# A nanobody against an XRE family transcriptional regulator

The starting design was a nanobody that lay across a surface of helices and connecting loops on its target, an XRE family transcriptional regulator from Burkholderiales. All structures and binding effects here were computed, and no binder was made or tested.

Target: MQSSRLNPPAQKDLRRAFAEAIVERRNELAVSQEMLAEACDLSVSYVSLLERGQRNLTVYSAAKLAAALGMQTSQLVLLAEAKLKNLKRQ

Starting nanobody: EVQLVESGGGLVQPGGSLRLSCAASGRTSSIYLMGWFRQAPGQEREFVALIFVGNGVTDYSDSAKGRFTISRDNAKNTVYLQMNSLKPEDTGVYFCAANLYGSPKPYYWGQGTQVTVSS

Co-folded model of the target and the binder:
């Protein structure tokens, strides 16, 4: 059983991983939360909550955020997965 | 990839004005975001102004707001920075930056153009 099952990340860790990925990429671009929200047609408060790990990211919102950050959706997911590995340190 | 060439830098007295230009060439159809950063000796490169190519949304650093204006000529793939009311603390090398959609790099950079504000 354990050897054949995936160990999915905790919801809190996944939220934090995506939050960190978005913050990192936005800071690399020097894009403000306000500028990002306007580019995505999302509210600034929603972007802020995502960056604090306080909201689940829908696939569609992830696609909009990735595009505004100059990335394919898959690239944002890969960045988040890298953050997730760091959060799961033993 | 993309090449960025800045021009328009120079020596100016406090209170003066300069207009910087950045011409992009190469894979310009993928450019999504352009802007200006600056670096004084011994300091980290800092954000000055950004513009989204598609919708023209802009943002400015606190030090640039009200004095600097970023604009873009989409037909020429050229971005401008109009700098007014220049102060000695604006002195530094000004770098053009462009983000290409899907690129692993956050920005491609130009060579920089020197701006010196001094009496």
């Amino acid at each position: 059983m354990q050897s054949s099952r995936l160990n999915p990340p905790a919801q809190k860790d996944l939220r934090r991983a995506f939050a960190e990925a978005i913050v990192e990429r936005r800071n690399e671009l020097a894009v403000s939360q306000e500028m990002l929200a306007e580019a995505c047609d999302l509210s600034v408060s929603y972007v802020s909550l995502l960056e604090r790990g306080q909201r689940n990211l829908t696939v569609y919102s992830a696609a909009k955020l990735a595009a505004a950050l100059g990335m394919q959706t898959s690239q944002l997911v890969l960045l988040a997965e890298a953050k997730l590995k760091n959060l799961k340190r033993q | 990839e993309v090449q960025l060439v800045e021009s328009g830098g120079g020596l100016v007295q406090p209170g003066g004005s300069l207009r910087l230009s950045c011409a992009a060439s190469g894979r310009t159809s993928s450019i999504y975001l352009m802007g200006w950063f600056r670096q004084a000796p011994g300091q980290e490169r800092e954000f000055v102004a950004l513009i989204f190519v598609g919708n023209g949304v802009t943002d400015y650093s606190d030090s640039a707001k009200g004095r600097f204006t970023i604009s873009r000529d989409n037909a020429k793939n050229t971005v401008y920075l109009q700098m007014n009311s220049l102060k000695p603390e604006d002195t530094g090398v000004y770098f053009c930056a462009a983000n290409l959609y899907g690129s692993p790099k956050p920005y491609y950079w130009g060579q920089g153009t020197q701006v010196t504000v001094s009496s």

Residues are numbered sequentially along each chain, not by an antibody scheme. The binder's framework residues F37 and F47 rested on target A30, while CDR2 covered the stretch from there to A39. In CDR1, L33 met target L29 and Y32 reached A67 and A68. CDR3 spanned target E28 and L29 on one side, and G70 to Q75 on the other. Each candidate was compared with the parent sequence, meaning the best design up to that point.

## Y107F

In CDR3, Y107 lay against target L29 and hydrogen-bonded to its backbone. For this binder, Y107F was predicted to be binding-neutral, and the parent stayed. The ring still covered L29, so the lost hydrogen bond seemed dispensable in this setting.

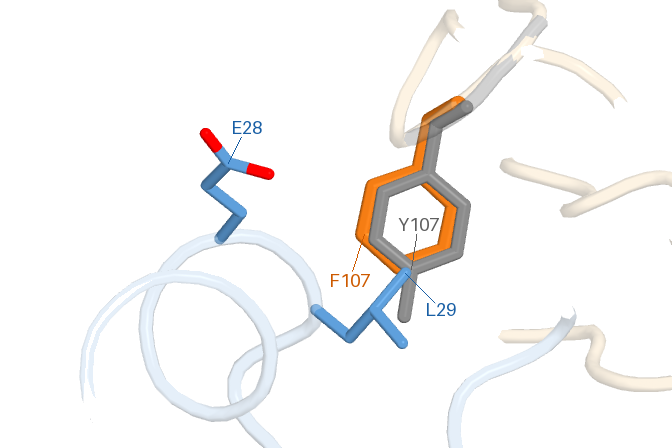
Y107F beside target E28 and L29, with the old side chain gray, the new one orange and target residues blue. Only one of the repeated predictions is pictured each time, with dashes for its possible hydrogen bonds; only those that persist from model to model count as bonds in the text.

## F52Y

F52 in CDR2 sat on target M35 and A39. With F52Y, predicted binding was greatly diminished, and the change was dropped. No reliable pose emerged, so I can only suggest that this nonpolar patch had no room or partner for a hydroxyl.

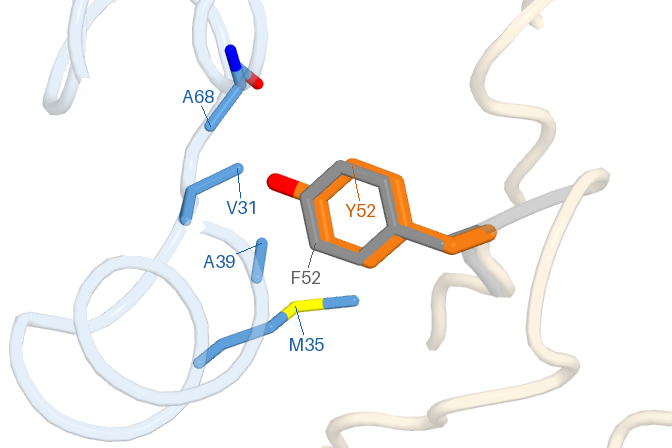
F52Y laid onto the parent's pose, with target V31, M35, A39 and A68.

## Y32F/V57I

Binder Y32 contacted target A67 and A68 and hydrogen-bonded to the A67 backbone, while V57 touched M35 and E38. Carrying Y32F/V57I, the binder formed a stronger predicted interaction and became the parent. F32 gave up the hydrogen bond but added G70, and I57 shifted onto E38 and A39. Better nonpolar fit is a plausible reason, though neither change can be credited alone.

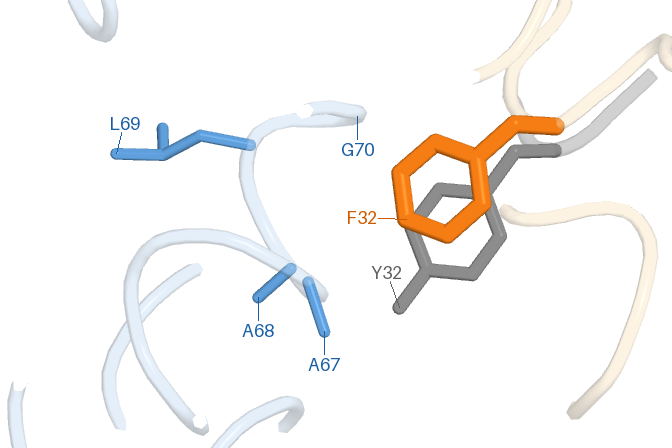
Y32F with target A67, A68, L69 and G70.

## P104Y

P104 in CDR3 only grazed target R25. The P104Y variant performed better than its parent in the prediction and replaced it. The tyrosine reached target M71 and Q75, and binder N99 and the K105 backbone gained hydrogen bonds to R25. Binder Y101 lost its M71 hydrogen bond and Q72 contact, and P106 drew away from E28. Removing the proline probably let the loop resettle while the ring covered more surface.

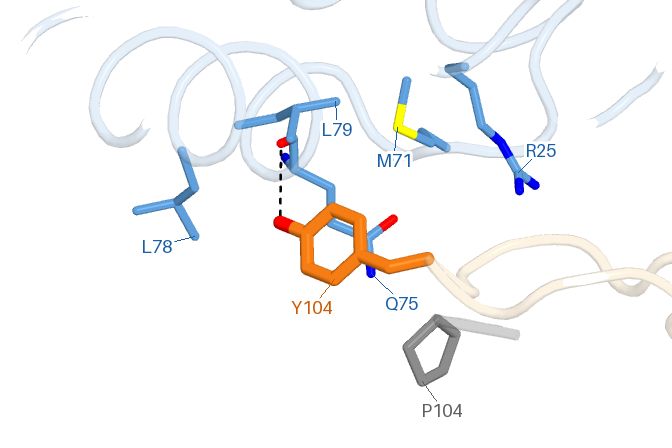
P104Y with target R25, M71, Q75, L78 and L79.

## Y107F with Y104 present

Y107 still contacted target L29 and bonded to its backbone when Y107F was tried on the new parent. This time the computed affinity was far lower, and the tyrosine stayed. F107 remained on L29, but the hydrogen bond went, as did the one from the binder's K105 backbone to target R25. The resettled loop may have come to depend on the hydroxyl as an anchor.

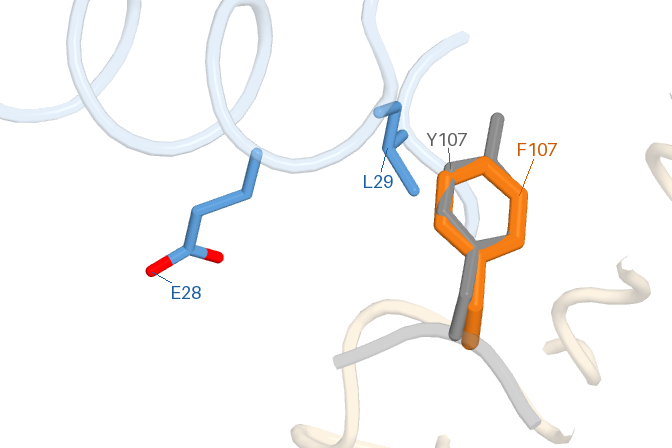
Y107F with target E28 and L29.

## F52M

F52M replaced the binder's ring over target M35 and A39 with a flexible chain. Predicted binding stayed put, and so did the parent. Methionine kept both contacts, while binder I57 picked up M35 and Y101 regained Q72. Nonpolar reach evidently mattered more here than aromaticity.

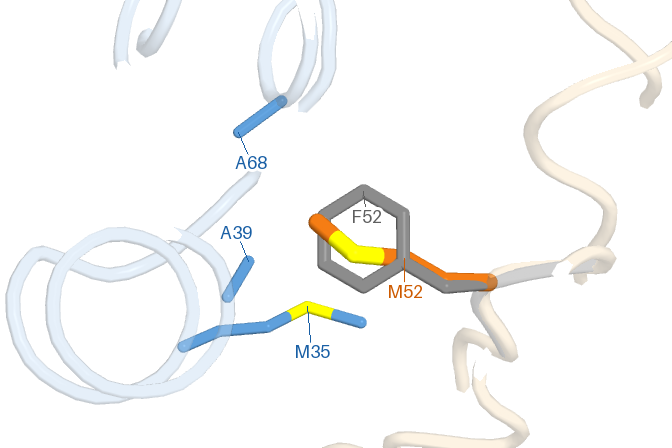
F52M with target M35, A39 and A68.

## Y107M

Y107M removed both the binder's ring on target L29 and the hydroxyl bonded to that backbone. The change hindered binding in the model and was not kept. M107 still touched L29, and binder F52 gained V31, but N99 and K105 lost their bonds to target R25 and Y104 left M71. This again suggested that the tyrosine steadied CDR3, although the contacts do not explain why methionine cost less than phenylalanine.

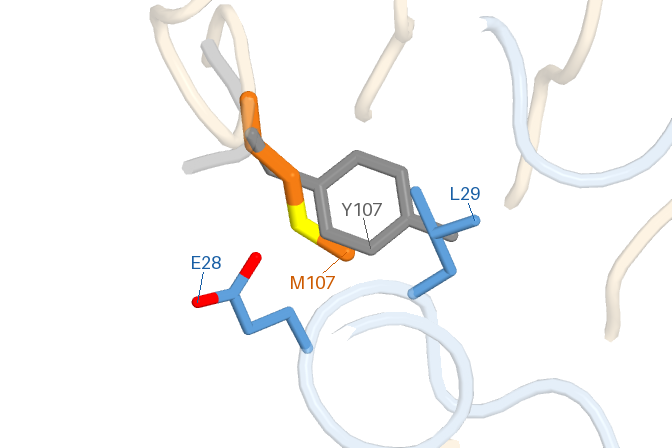
Y107M with target E28 and L29.

## Y107D

Y107D put a short carboxylate where the binder's tyrosine had covered and hydrogen-bonded to target L29. Predicted binding was sharply diminished, so the parent stood. The model gave no dependable pose. Aspartate would cover a leucine poorly, and its charge might be repelled by nearby target E28.

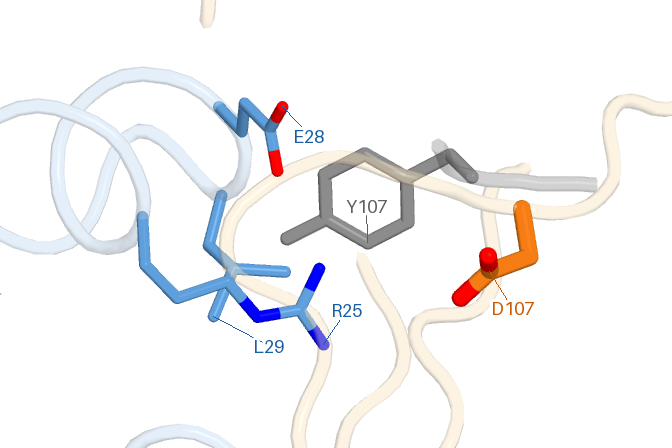
Y107D laid onto the parent's pose, with target R25, E28 and L29.

## Y101V/S103W

Binder Y101 lay on target G70 and M71, and the S103 backbone hydrogen-bonded to R25. With Y101V/S103W, the modelled interaction was much weaker, and neither change was kept. V101 hardly reached G70, whereas W103 spread over R25, M71, Q75 and L79 and made a backbone hydrogen bond with G70. Meanwhile, binder Y104 lost M71, and the G102 and K105 backbones lost their bonds to Q75 and R25. The tryptophan may have displaced useful neighbours, but its effect cannot be separated from the loss of Y101.

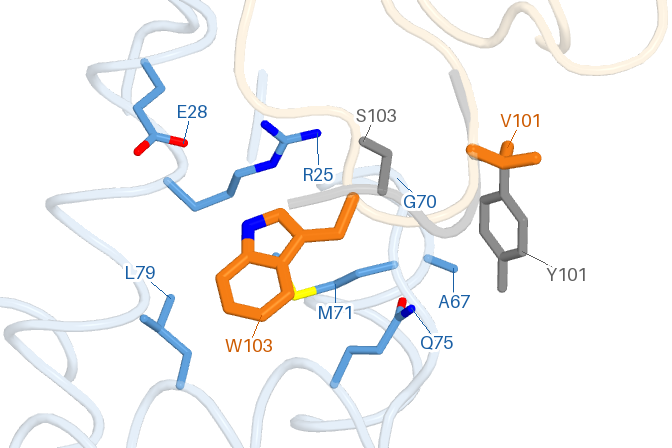
Y101V/S103W with target R25, E28, A67, G70, M71, Q75 and L79.

## S103E

S103E changed only the binder serine whose backbone bonded to target R25. This variant performed better in the prediction and became the parent. E103 merely skimmed G70 and Q75, so direct contacts do not explain the gain. A longer-range attraction to R25 or an effect on loop shape is possible.

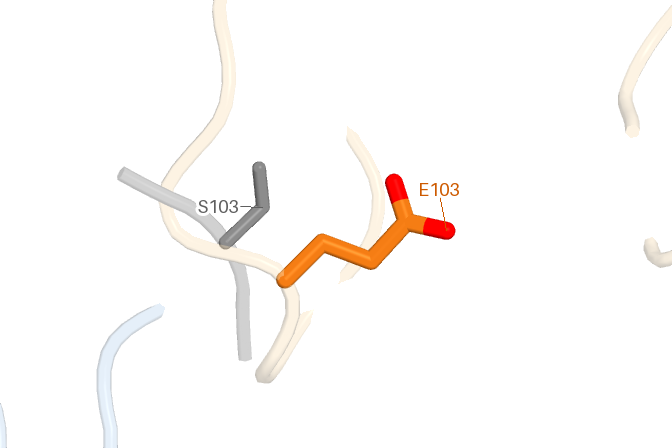
S103E, with no target residue close enough to be drawn.

## Y104P

Binder Y104 now lay against target R25, M71 and L79, and Y104P restored the original proline. Predicted affinity was lower, so the tyrosine remained. P104 made a backbone hydrogen bond to R25, but binder N99 and K105 lost theirs. The Y101 bond to M71 and the P106 contact with E28 returned, and F32 touched A68. This near reversal of the earlier rearrangement supported the idea that position 104 governed how the loop sat.

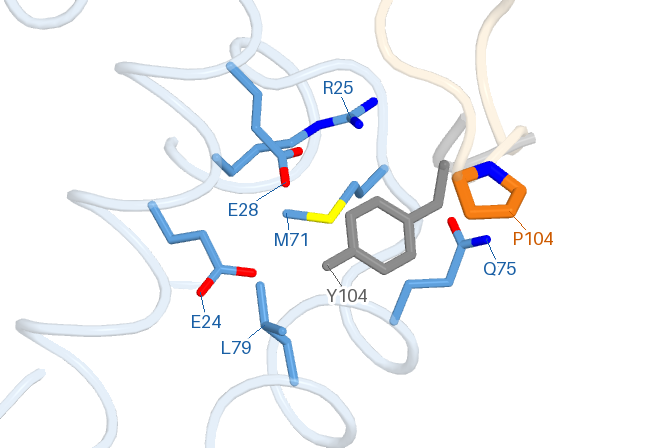
Y104P with target E24, R25, E28, M71, Q75 and L79.

## N55V

N55 in CDR2 just brushed target A39. With N55V, predicted binding held level, and the parent was unchanged. The valine made no lasting contact, as suits a position at the rim of the interface.

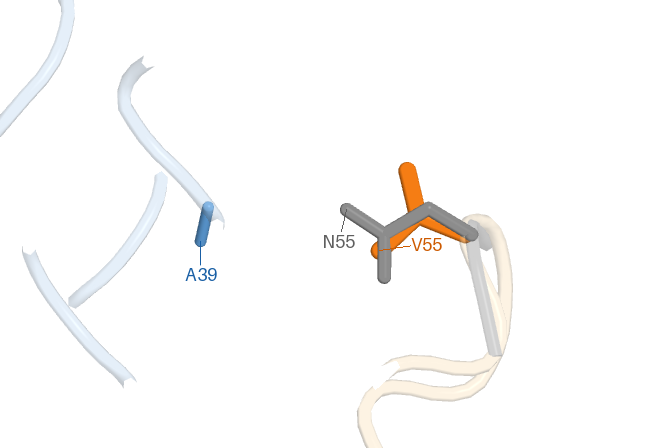
N55V with target A39.

## F52A

F52A cut the binder's ring over target M35 and A39 back to a methyl group. For this binder, the change was predicted to hinder binding, and it was discarded. A52 scarcely reached M35, and although binder I57 moved onto that residue, L50 lost A30. Alanine was probably too short to cover the patch.

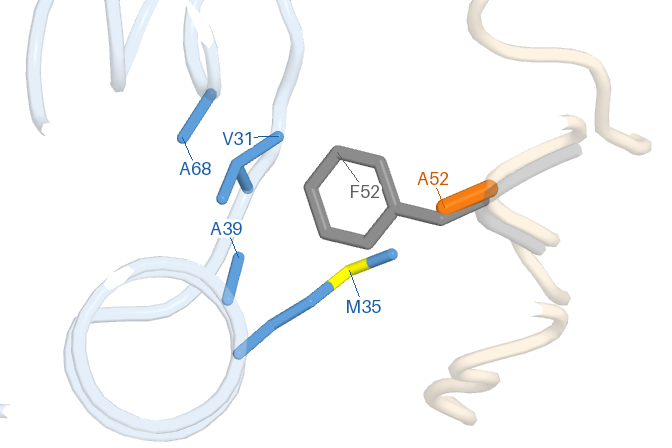
F52A with target V31, M35, A39 and A68.

## F52V

F52V put a branched side chain in place of the same ring on target M35 and A39. Computed binding was greatly diminished, and F52 stayed. Like alanine, valine hardly met M35, with the same shifts at binder I57 and L50. The contacts do not explain the larger penalty, though branching close to the backbone might have strained CDR2.

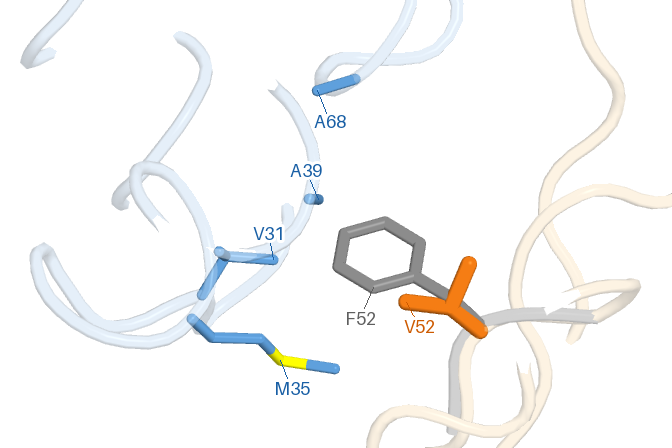
F52V with target V31, M35, A39 and A68.

## D59Y

D59 in CDR2 hydrogen-bonded to target S32 and leaned on M35. Carrying D59Y, the binder formed a weaker predicted interaction, so the aspartate was retained. Y59 contacted M35 and E38 and bonded to the M35 backbone, but no longer to S32. Binder F47 moved from A30 to M35, and L50 lost A30 and V31. The new contacts apparently did not repay that slippage.

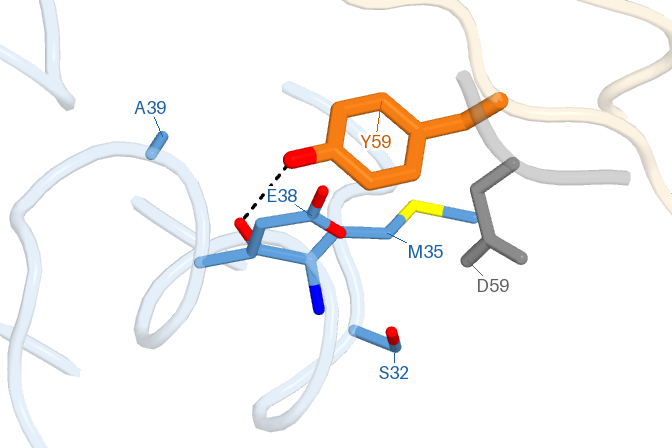
D59Y with target S32, M35, E38 and A39.

## D59P

D59P replaced the binder's partner for target S32 and M35 with a side chain unable to hydrogen-bond. The variant performed worse than its parent in the model and was set aside. P59 kept M35, but binder F47 and L50 slipped as they had with tyrosine. Binder N55 gained a hydrogen bond to the A39 backbone, and Y104 one to E24. Such different substitutions causing the same slip suggested that the S32 bond held this side in register.

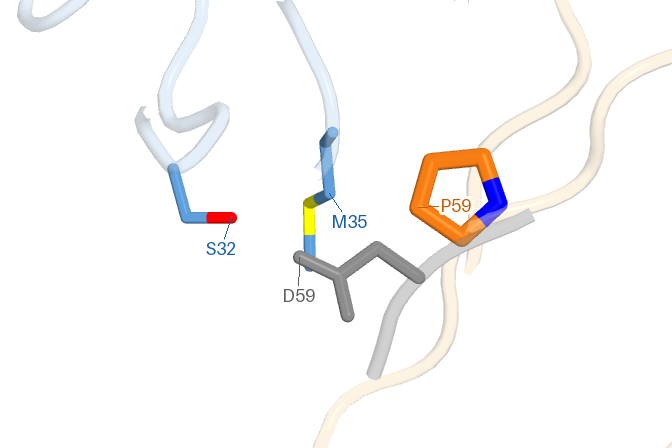
D59P with target S32 and M35.

## N99L

N99 in CDR3 hydrogen-bonded to target R25 and touched L29. The N99L variant's predicted affinity was far lower, and it was not taken forward. Leucine kept L29 but could not bond to the arginine. Binder F32 traded L69 for A68 and Y104 gained Q75, while L33 lost L29 and L50 lost A30. The bulkier leucine probably crowded its neighbours as well as removing a polar link.

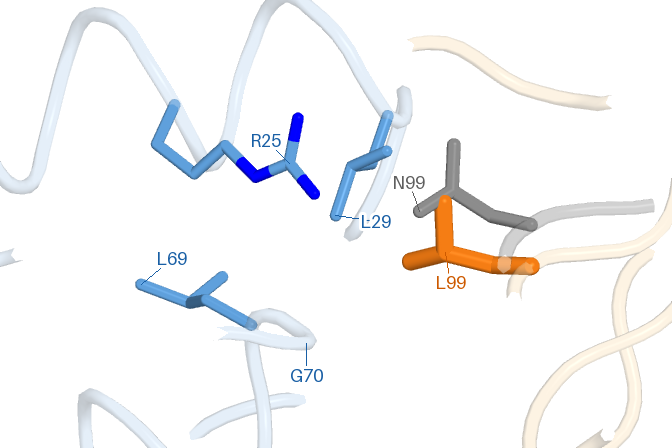
N99L with target R25, L29, L69 and G70.

## D59N/P106R

Binder D59 bonded to target S32 and contacted M35, while P106 lay just within reach of E28. With D59N/P106R, predicted binding went down steeply, and the parent stood. N59 kept the aspartate's contacts, and R106 stayed as marginal as the proline, so the contacts do not explain the drop. The added positive charge or lost proline rigidity could be responsible, but neither change was tried alone.

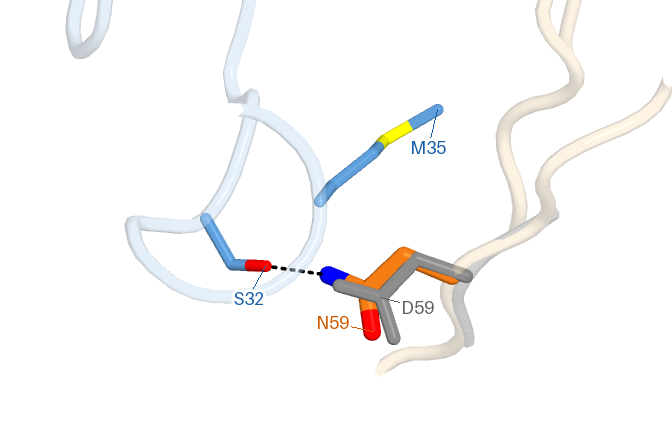
D59N with target S32 and M35.

## The final design

The best design carried Y32F/V57I/S103E/P104Y. It was predicted to bind far better than the start, with a confidently modelled interface.

Final nanobody: EVQLVESGGGLVQPGGSLRLSCAASGRTSSIFLMGWFRQAPGQEREFVALIFVGNGITDYSDSAKGRFTISRDNAKNTVYLQMNSLKPEDTGVYFCAANLYGEYKPYYWGQGTQVTVSS

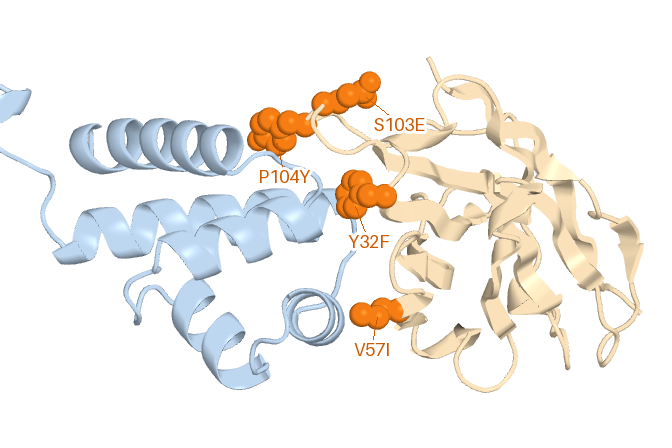
The final complex, with the target pale blue, the binder pale orange and the side chains that differ from the start as orange spheres.

## What this target wants from a binder

The predictions favored nonpolar cover across target L29, A30, V31, M35 and A39, supplied by binder L33, F37, F47, L50, F52 and I57. Position 52 needed a long nonpolar side chain, phenylalanine or methionine, and suffered with alanine, valine or tyrosine. F32, near target L69 and G70, was favored together with I57. Aspartate was preferred at 59, bonded to target S32.

In CDR3, the predictions favored asparagine at 99 for target R25, tyrosine at 104 over R25, M71 and L79, and glutamate at 103 despite its slight contact. Binder Y101 and the G102 backbone held the region around target G70. Once Y104 was present, position 107 wanted tyrosine, with both its ring and its bond to the L29 backbone.

The models argued against proline at 104, leucine at 99, tyrosine or proline at 59, and the pairs Y101V/S103W and D59N/P106R. They also cautioned against trading a well-placed hydrogen bond for bulk, or assuming that a change tolerated in one parent sequence will be tolerated in the next.